Interviewer: Which surface of the target does this binder cover?

Designer: A mostly helical face of a winged helix-turn-helix domain-containing protein from Vibrio. It runs from a flat patch of alanine and glycine, past larger hydrophobic side chains, to the end of the chain.

Interviewer: The target sequence is: MSKVTQAKQVIEHVAKYGSINSIEAIRHYGITRLSAVVYSLKNTQHALKEGTRDGKFTVYVPDFDARLGALKAAQEVELRDAKTGADAARISAHYTALFMKVHQQMK

The starting design, an 88-residue minibinder, is: SEEIINFLQKMYRALVELEEEAKELEKIKKDKGEEELKKMEEVLEIYEKNFEKVSKFIPKGEETEKLKEKVKEKMEKVKEIFAKIRKA

Here is the predicted structure of the unmutated complex.
Amino acid sequence: MSKVTQAKQVIEHVAKYGSINSIEAIRHYGITRLSAVVYSLKNTQHALKEGTRDGKFTVYVPDFDARLGALKAAQEVELRDAKTGADAARISAHYTALFMKVHQQMK
Amino acid sequence: SEEIINFLQKMYRALVELEEEAKELEKIKKDKGEEELKKMEEVLEIYEKNFEKVSKFIPKGEETEKLKEKVKEKMEKVKEIFAKIRKA
Repeated sequence: MSKVTQAKQVIEHVAKYGSINSIEAIRHYGITRLSAVVYSLKNTQHALKEGTRDGKFTVYVPDFDARLGALKAAQEVELRDAKTGADAARISAHYTALFMKVHQQMK
Repeated sequence: SEEIINFLQKMYRALVELEEEAKELEKIKKDKGEEELKKMEEVLEIYEKNFEKVSKFIPKGEETEKLKEKVKEKMEKVKEIFAKIRKA
């Protein structure tokens, strides 16, 4: 089972249910080292952080500050090369949609 | 251009969503509201920066100028709601 597949499973689970813990990762996806998957998402638009523990189990929740930071950095890179107002508008519209999605996930 | 109009329409929609969430936060008591308000303020700041970056390319005297003004007005309405929450 590849790291890309496990990362996709964790991303989709958190998007659907709001969090993921170690038991859910094992039971649903066969992921025995959830912390390694979480580490691989660091500094991406899918970043996770530790939330309130569920007994002995670590719970991971969306890291909205890290997600916003990753998107701002990615947008800056794309806008740096923009030469026209049309390119700037297209890039900014794309990232505005992503910022909206991250904001919607804050609930 | 179509790209500029598309951006302004998307920005307006993003601000309407933020406005609706701010209105809901205003109805809910402030004991959980501080962290949520800070997140909304950060998102508005991101939207403002994107708006300013594109605004320097907007042609004068067109439908795009009217849409630009609608976006500006919505930004101000969101700020007013944030200010009301902080005063409560």

How should I read the comparisons?

Designer: All structures and outcomes here are computed, and none has been measured. The binder meets the target with its first two helices. Each variant is compared with the parent, the best design up to that point.

Interviewer: Start with E42Y, in the binder's second helix.

Designer: E42 rests against target L68, near the like charge of D65. The variant scores below the parent. Tyrosine keeps L68 and removes the charge pairing, but binder L18, I46 and Y47 lose contacts. The bulky ring may disturb the fit more than it relieves repulsion.

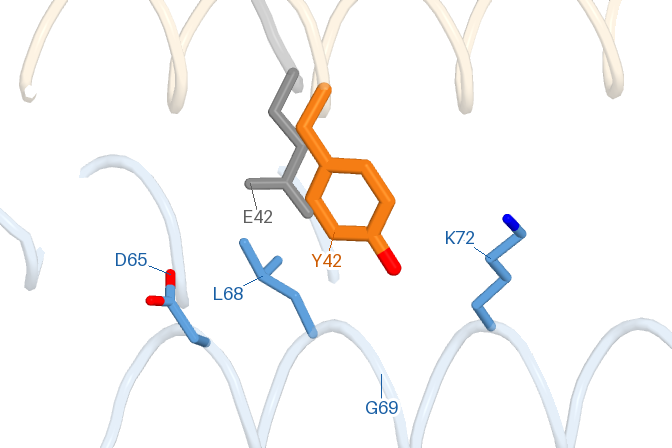
E42Y beside target D65, L68 and K72, with the old side chain gray, the new one orange and target residues blue. In every panel, a dashed line is a polar contact in that particular model; some don't hold up in repeat predictions, and the text doesn't count them.

Interviewer: What about N50T?

Designer: N50 hydrogen-bonds to target Q75 and T96. The modelled interface holds about level. Threonine keeps the Q75 bond and trades the T96 bond for contact with S92, so a small polar side chain seems adequate. N50 stays.

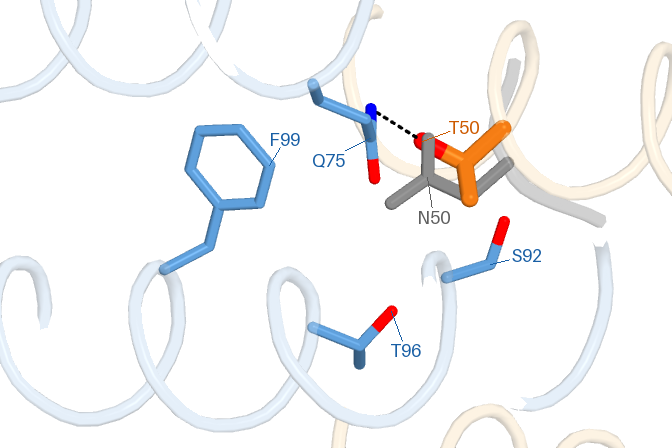
N50T with target Q75, S92, T96 and F99.

Interviewer: And M40Y/K53R together?

Designer: M40 only grazes target H103, while K53 lies against L79. The pair is predicted to improve binding and becomes the parent. Y40 reaches target M106, and R53 adds S92 to L79. The pose shifts too, bringing binder F7 onto target T96 and binder K10 onto M100. Longer reach may help, but this variant cannot apportion the credit.

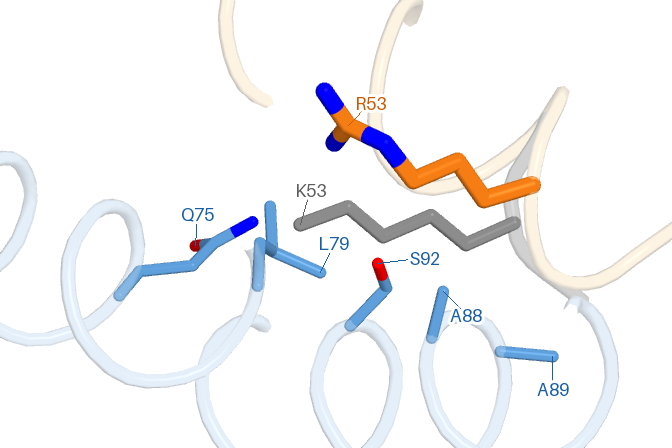
K53R near target L79 and S92, with the old binder laid onto the new pose.

Interviewer: How does Y47F/V54H fare?

Designer: Y47 now touches target T96 and M100 and hydrogen-bonds to H103; V54 covers A89, S92 and A93. The modelled interface deteriorates. F47 adds F99 but lacks the hydroxyl for H103, while H54 bonds to S92 and moves from A93 toward A88. The lost bond or the larger ring on a flat patch could be responsible.

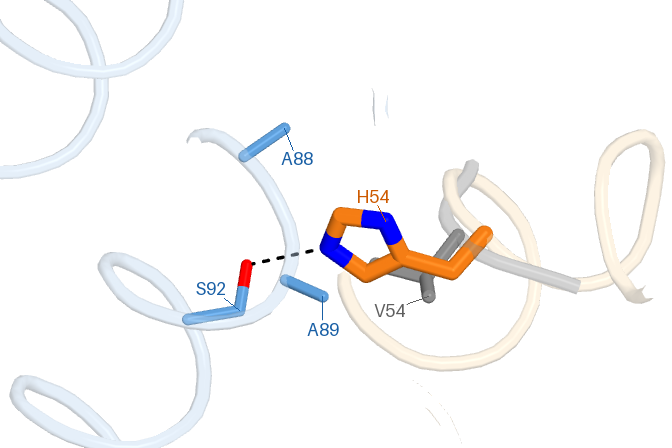
V54H against target A88, A89 and S92, with the old binder laid onto the new pose.

Interviewer: What does F57Y do?

Designer: F57 lies over target G85, A86 and A89. This scores about the same as the parent and is not adopted. Tyrosine covers the same residues, suggesting that the ring does the work and the hydroxyl adds little.

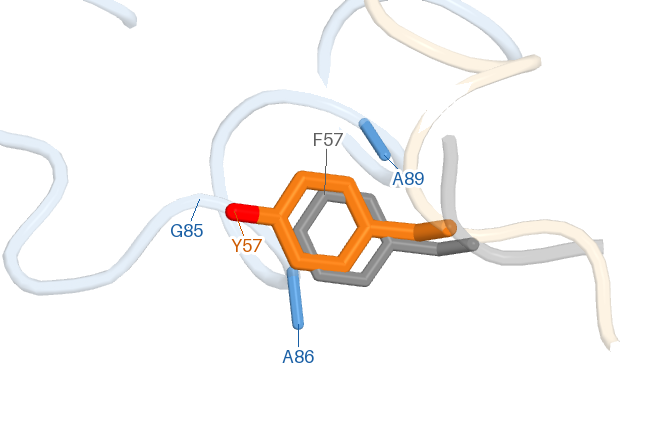
F57Y over target G85, A86 and A89.

Interviewer: Turn to the first helix, with A14G/L18K.

Designer: A14 touches target M100, and L18 leans on H103. The variant scores far below the parent. G14 hardly reaches the target, though K18 still meets H103. Glycine removes a methyl group and tends to destabilize helices, while lysine puts charge where a hydrophobic side chain sat. Either could contribute.

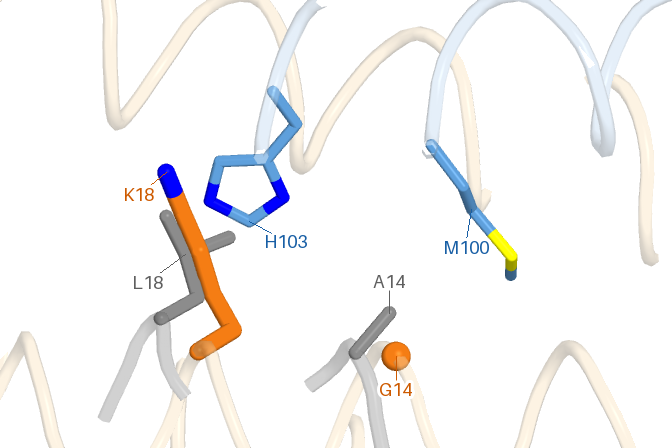
A14G/L18K facing target M100 and H103.

Interviewer: What happens with E3P?

Designer: E3 has no lasting contact with the target in this parent. Predicted binding is essentially unchanged, and E3 remains. Proline makes no steady contact either, and is probably tolerated because the helix is only beginning there.

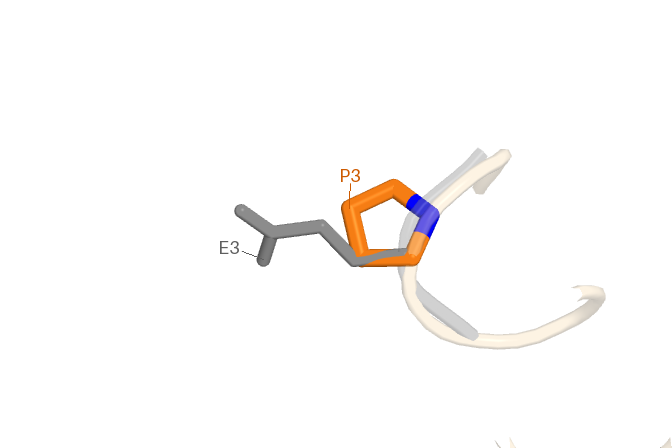
E3P, with no target residue near enough to be drawn.

Interviewer: Back in the second helix, what of K39H?

Designer: K39 touches target M106. With this replacement the modelled interface improves, so H39 joins Y40 and R53 in the parent. Histidine keeps M106, adds F64 and D65, and hydrogen-bonds to D65. Nearby, binder K38 gains a salt bridge to D65, and Y40 bonds to the backbone of M106. A compact polar ring apparently suits this mixture of hydrophobic and acidic neighbors.

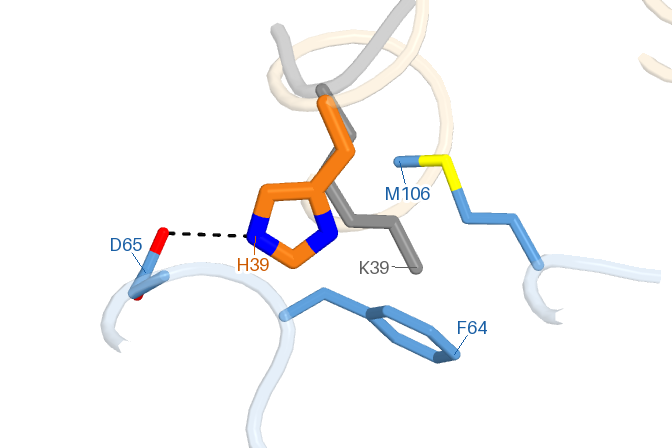
K39H among target F64, D65 and M106.

Interviewer: How does R53N compare?

Designer: R53 stretches along target L79 and S92. The variant scores level with the parent, which keeps arginine. Asparagine gives up L79 but hydrogen-bonds to S92, so a long, positive side chain seems dispensable here.

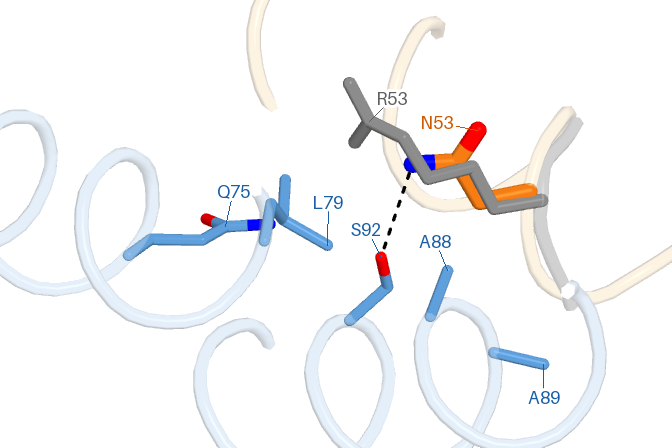
R53N near target Q75, L79 and S92.

Interviewer: And K10I?

Designer: K10 lies against target M100. The replacement is predicted to impair binding. Isoleucine meets A93 and T96 instead, binder F7 slips from T96 to S92, and the salt bridge from binder K38 to target D65 disappears. The shorter, branched side chain may favor a different seating of the binder.

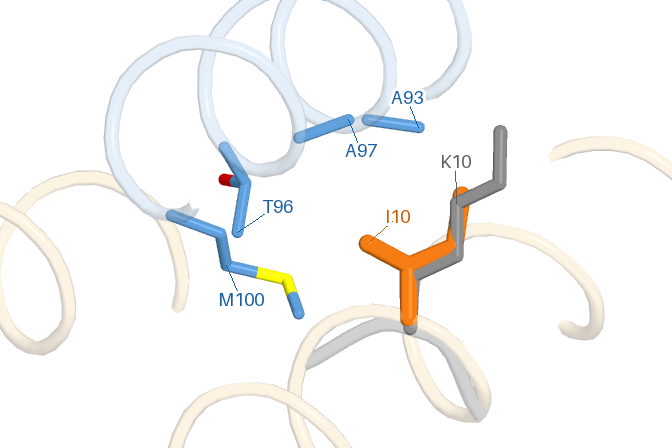
K10I near target A93, T96 and M100, with the old binder laid onto the new pose.

Interviewer: What about K10Q/Y40M?

Designer: K10 touches target M100; Y40 contacts H103 and M106 and bonds to the latter's backbone. This pair scores below the parent. Glutamine preserves the M100 contact, whereas methionine finds no steady partner, and binder V43 loses target L68 and M106. That casts suspicion on position 40, without clearing glutamine.

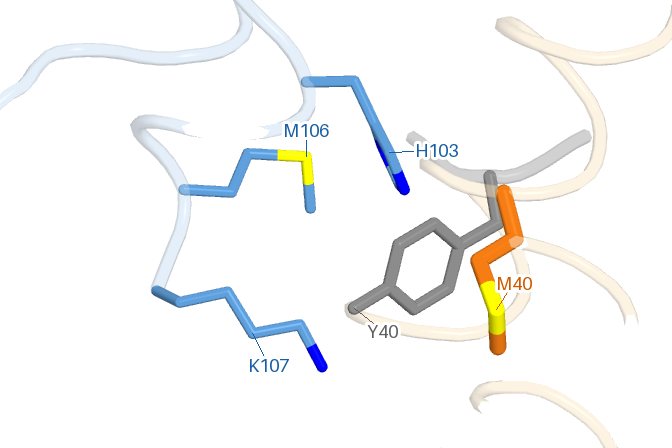
Y40M, from the paired variant, near target H103, M106 and K107.

Interviewer: Then what does Y40M do alone?

Designer: It removes that same tyrosine from target H103 and M106, and the modelled interface deteriorates again. Methionine only brushes H103 and cannot supply the backbone bond. Binder K38 also loses its salt bridge to target D65. This isolates a contribution from Y40, probably as a brace for this end of the interface.

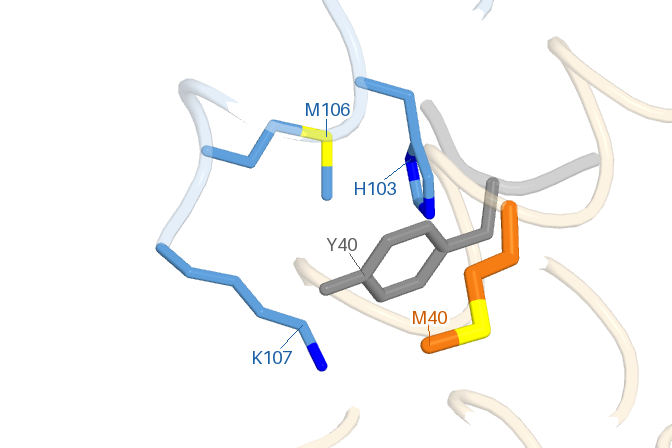
Y40M alone, beside target H103, M106 and K107.

Interviewer: Where does V54I land?

Designer: V54 sits on target A89, S92 and A93. The variant scores much like the parent, so valine stays. Isoleucine touches the same residues, suggesting room for an extra methylene group but little to gain from it.

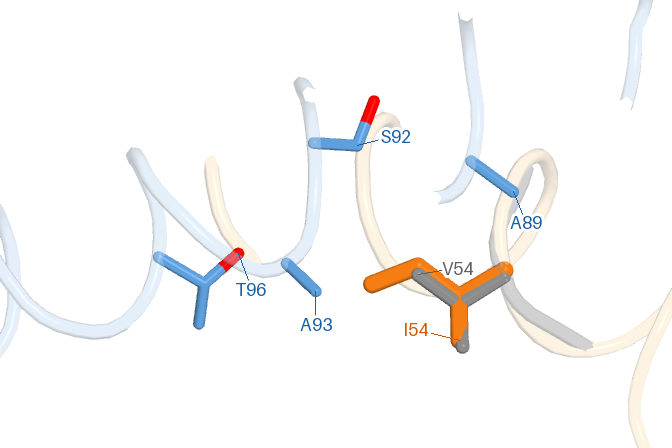
V54I against target A89, S92 and A93.

Interviewer: And Y47E/V54E?

Designer: Y47 spans target T96, M100 and H103, and V54 covers A89, S92 and A93. The pair is predicted to impair binding severely. The binder's placement becomes too uncertain to assign new contacts. Burying carboxylates against this largely uncharged surface is plausibly costly, though the individual effects cannot be separated.

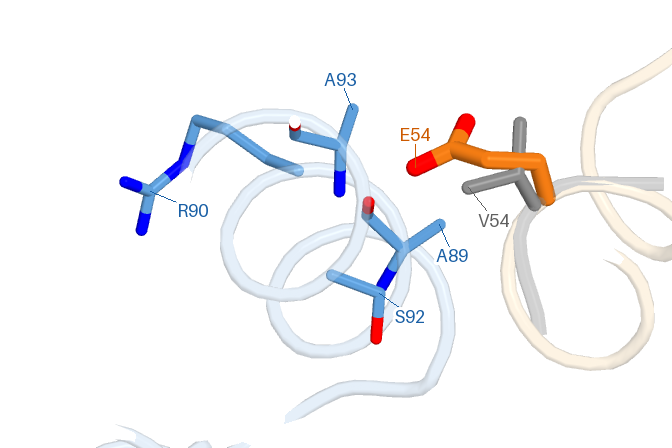
V54E near target A89, R90, S92 and A93, with the variant laid onto the earlier design's pose.

Interviewer: How about E21R/V43F?

Designer: E21 hydrogen-bonds to target H103, and V43 nestles among L68, H103 and M106. The modelled interface deteriorates sharply. R21 loses the bond and approaches the like charge of target K107. F43 adds F99 and V102, yet binder F7, K10 and H39 each lose a partner. Repulsion, crowding or both may outweigh the ring's extra contacts.

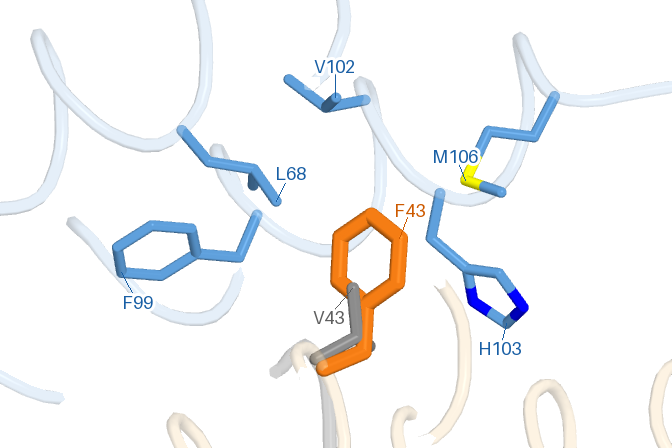
V43F among target L68, F99, V102, H103 and M106.

Interviewer: What comes of Y47L?

Designer: Y47 lies across target T96 and M100, with its bond to H103. Leucine scores below it. The shorter side chain merely skims T96 and M100 and cannot bond to H103. Hydrophobicity alone seems insufficient, which fits both earlier variants that removed this tyrosine.

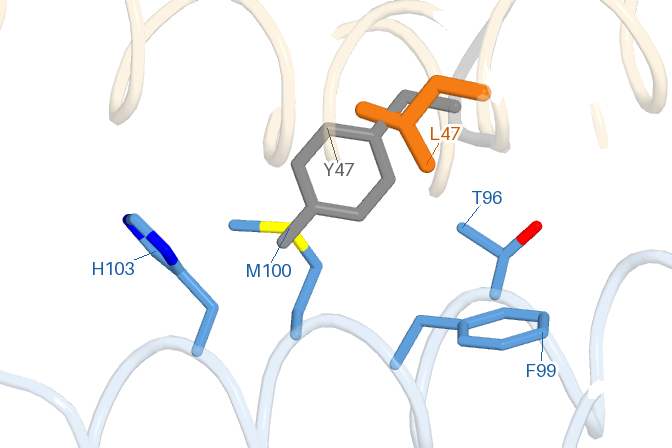
Y47L facing target T96, F99, M100 and H103.

Interviewer: And F7L/F57L?

Designer: F7 touches target A93 and T96, while F57 covers G85, A86 and A89. Together the replacements are predicted to impair binding. L7 keeps its partners, L57 loses G85, and binder A14 loses target M100. Broad rings may cover this shallow surface better, but neither replacement can be blamed individually.

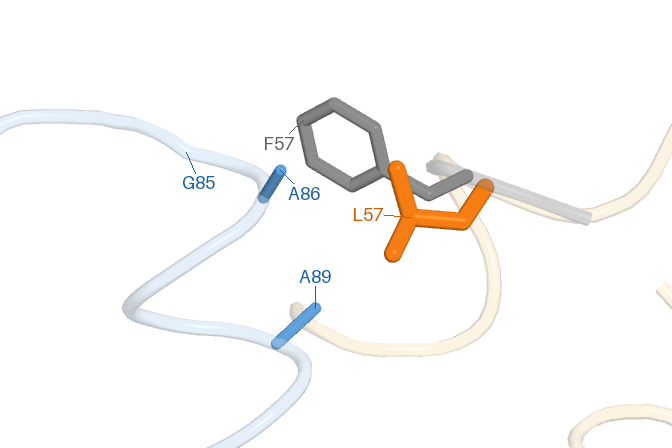
F57L over target G85, A86 and A89.

Interviewer: Which design comes out best overall?

Designer: The one carrying K39H/M40Y/K53R. It scores far above the starting design, and its interface is predicted with confidence.

Its sequence is: SEEIINFLQKMYRALVELEEEAKELEKIKKDKGEEELKHYEEVLEIYEKNFERVSKFIPKGEETEKLKEKVKEKMEKVKEIFAKIRKA

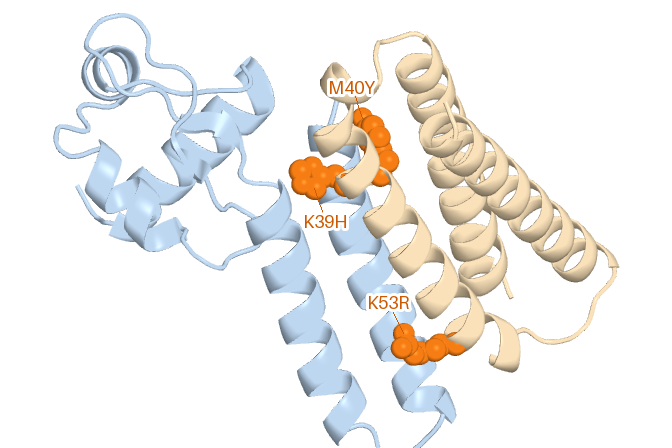
The final complex, with the target pale blue, the binder pale orange and the side chains that differ from the start as orange spheres.

Interviewer: So what does this target want from a binder?

Designer: The predictions favor rings that can also hydrogen-bond: binder H39 at target D65, Y40 at the backbone of M106, and Y47 at H103. Single replacements support each. They also favor keeping binder K10 against target M100.

Over the flat stretch from target G85 to T96, the favored design has aromatic rings at binder 7 and 57 and a branched hydrophobic residue at 54. Binder 50 accepts asparagine or threonine, and 53 arginine or asparagine. On evidence from pairs only, it is safer to retain binder A14, L18, E21 and V43 around target M100 and H103.

The predictions discourage tyrosine at binder 42, isoleucine at 10, methionine at 40 and leucine at 47. The largest predicted losses come from glycine at 14 with lysine at 18, acids at both 47 and 54, and arginine at 21 with a bulky ring at 43.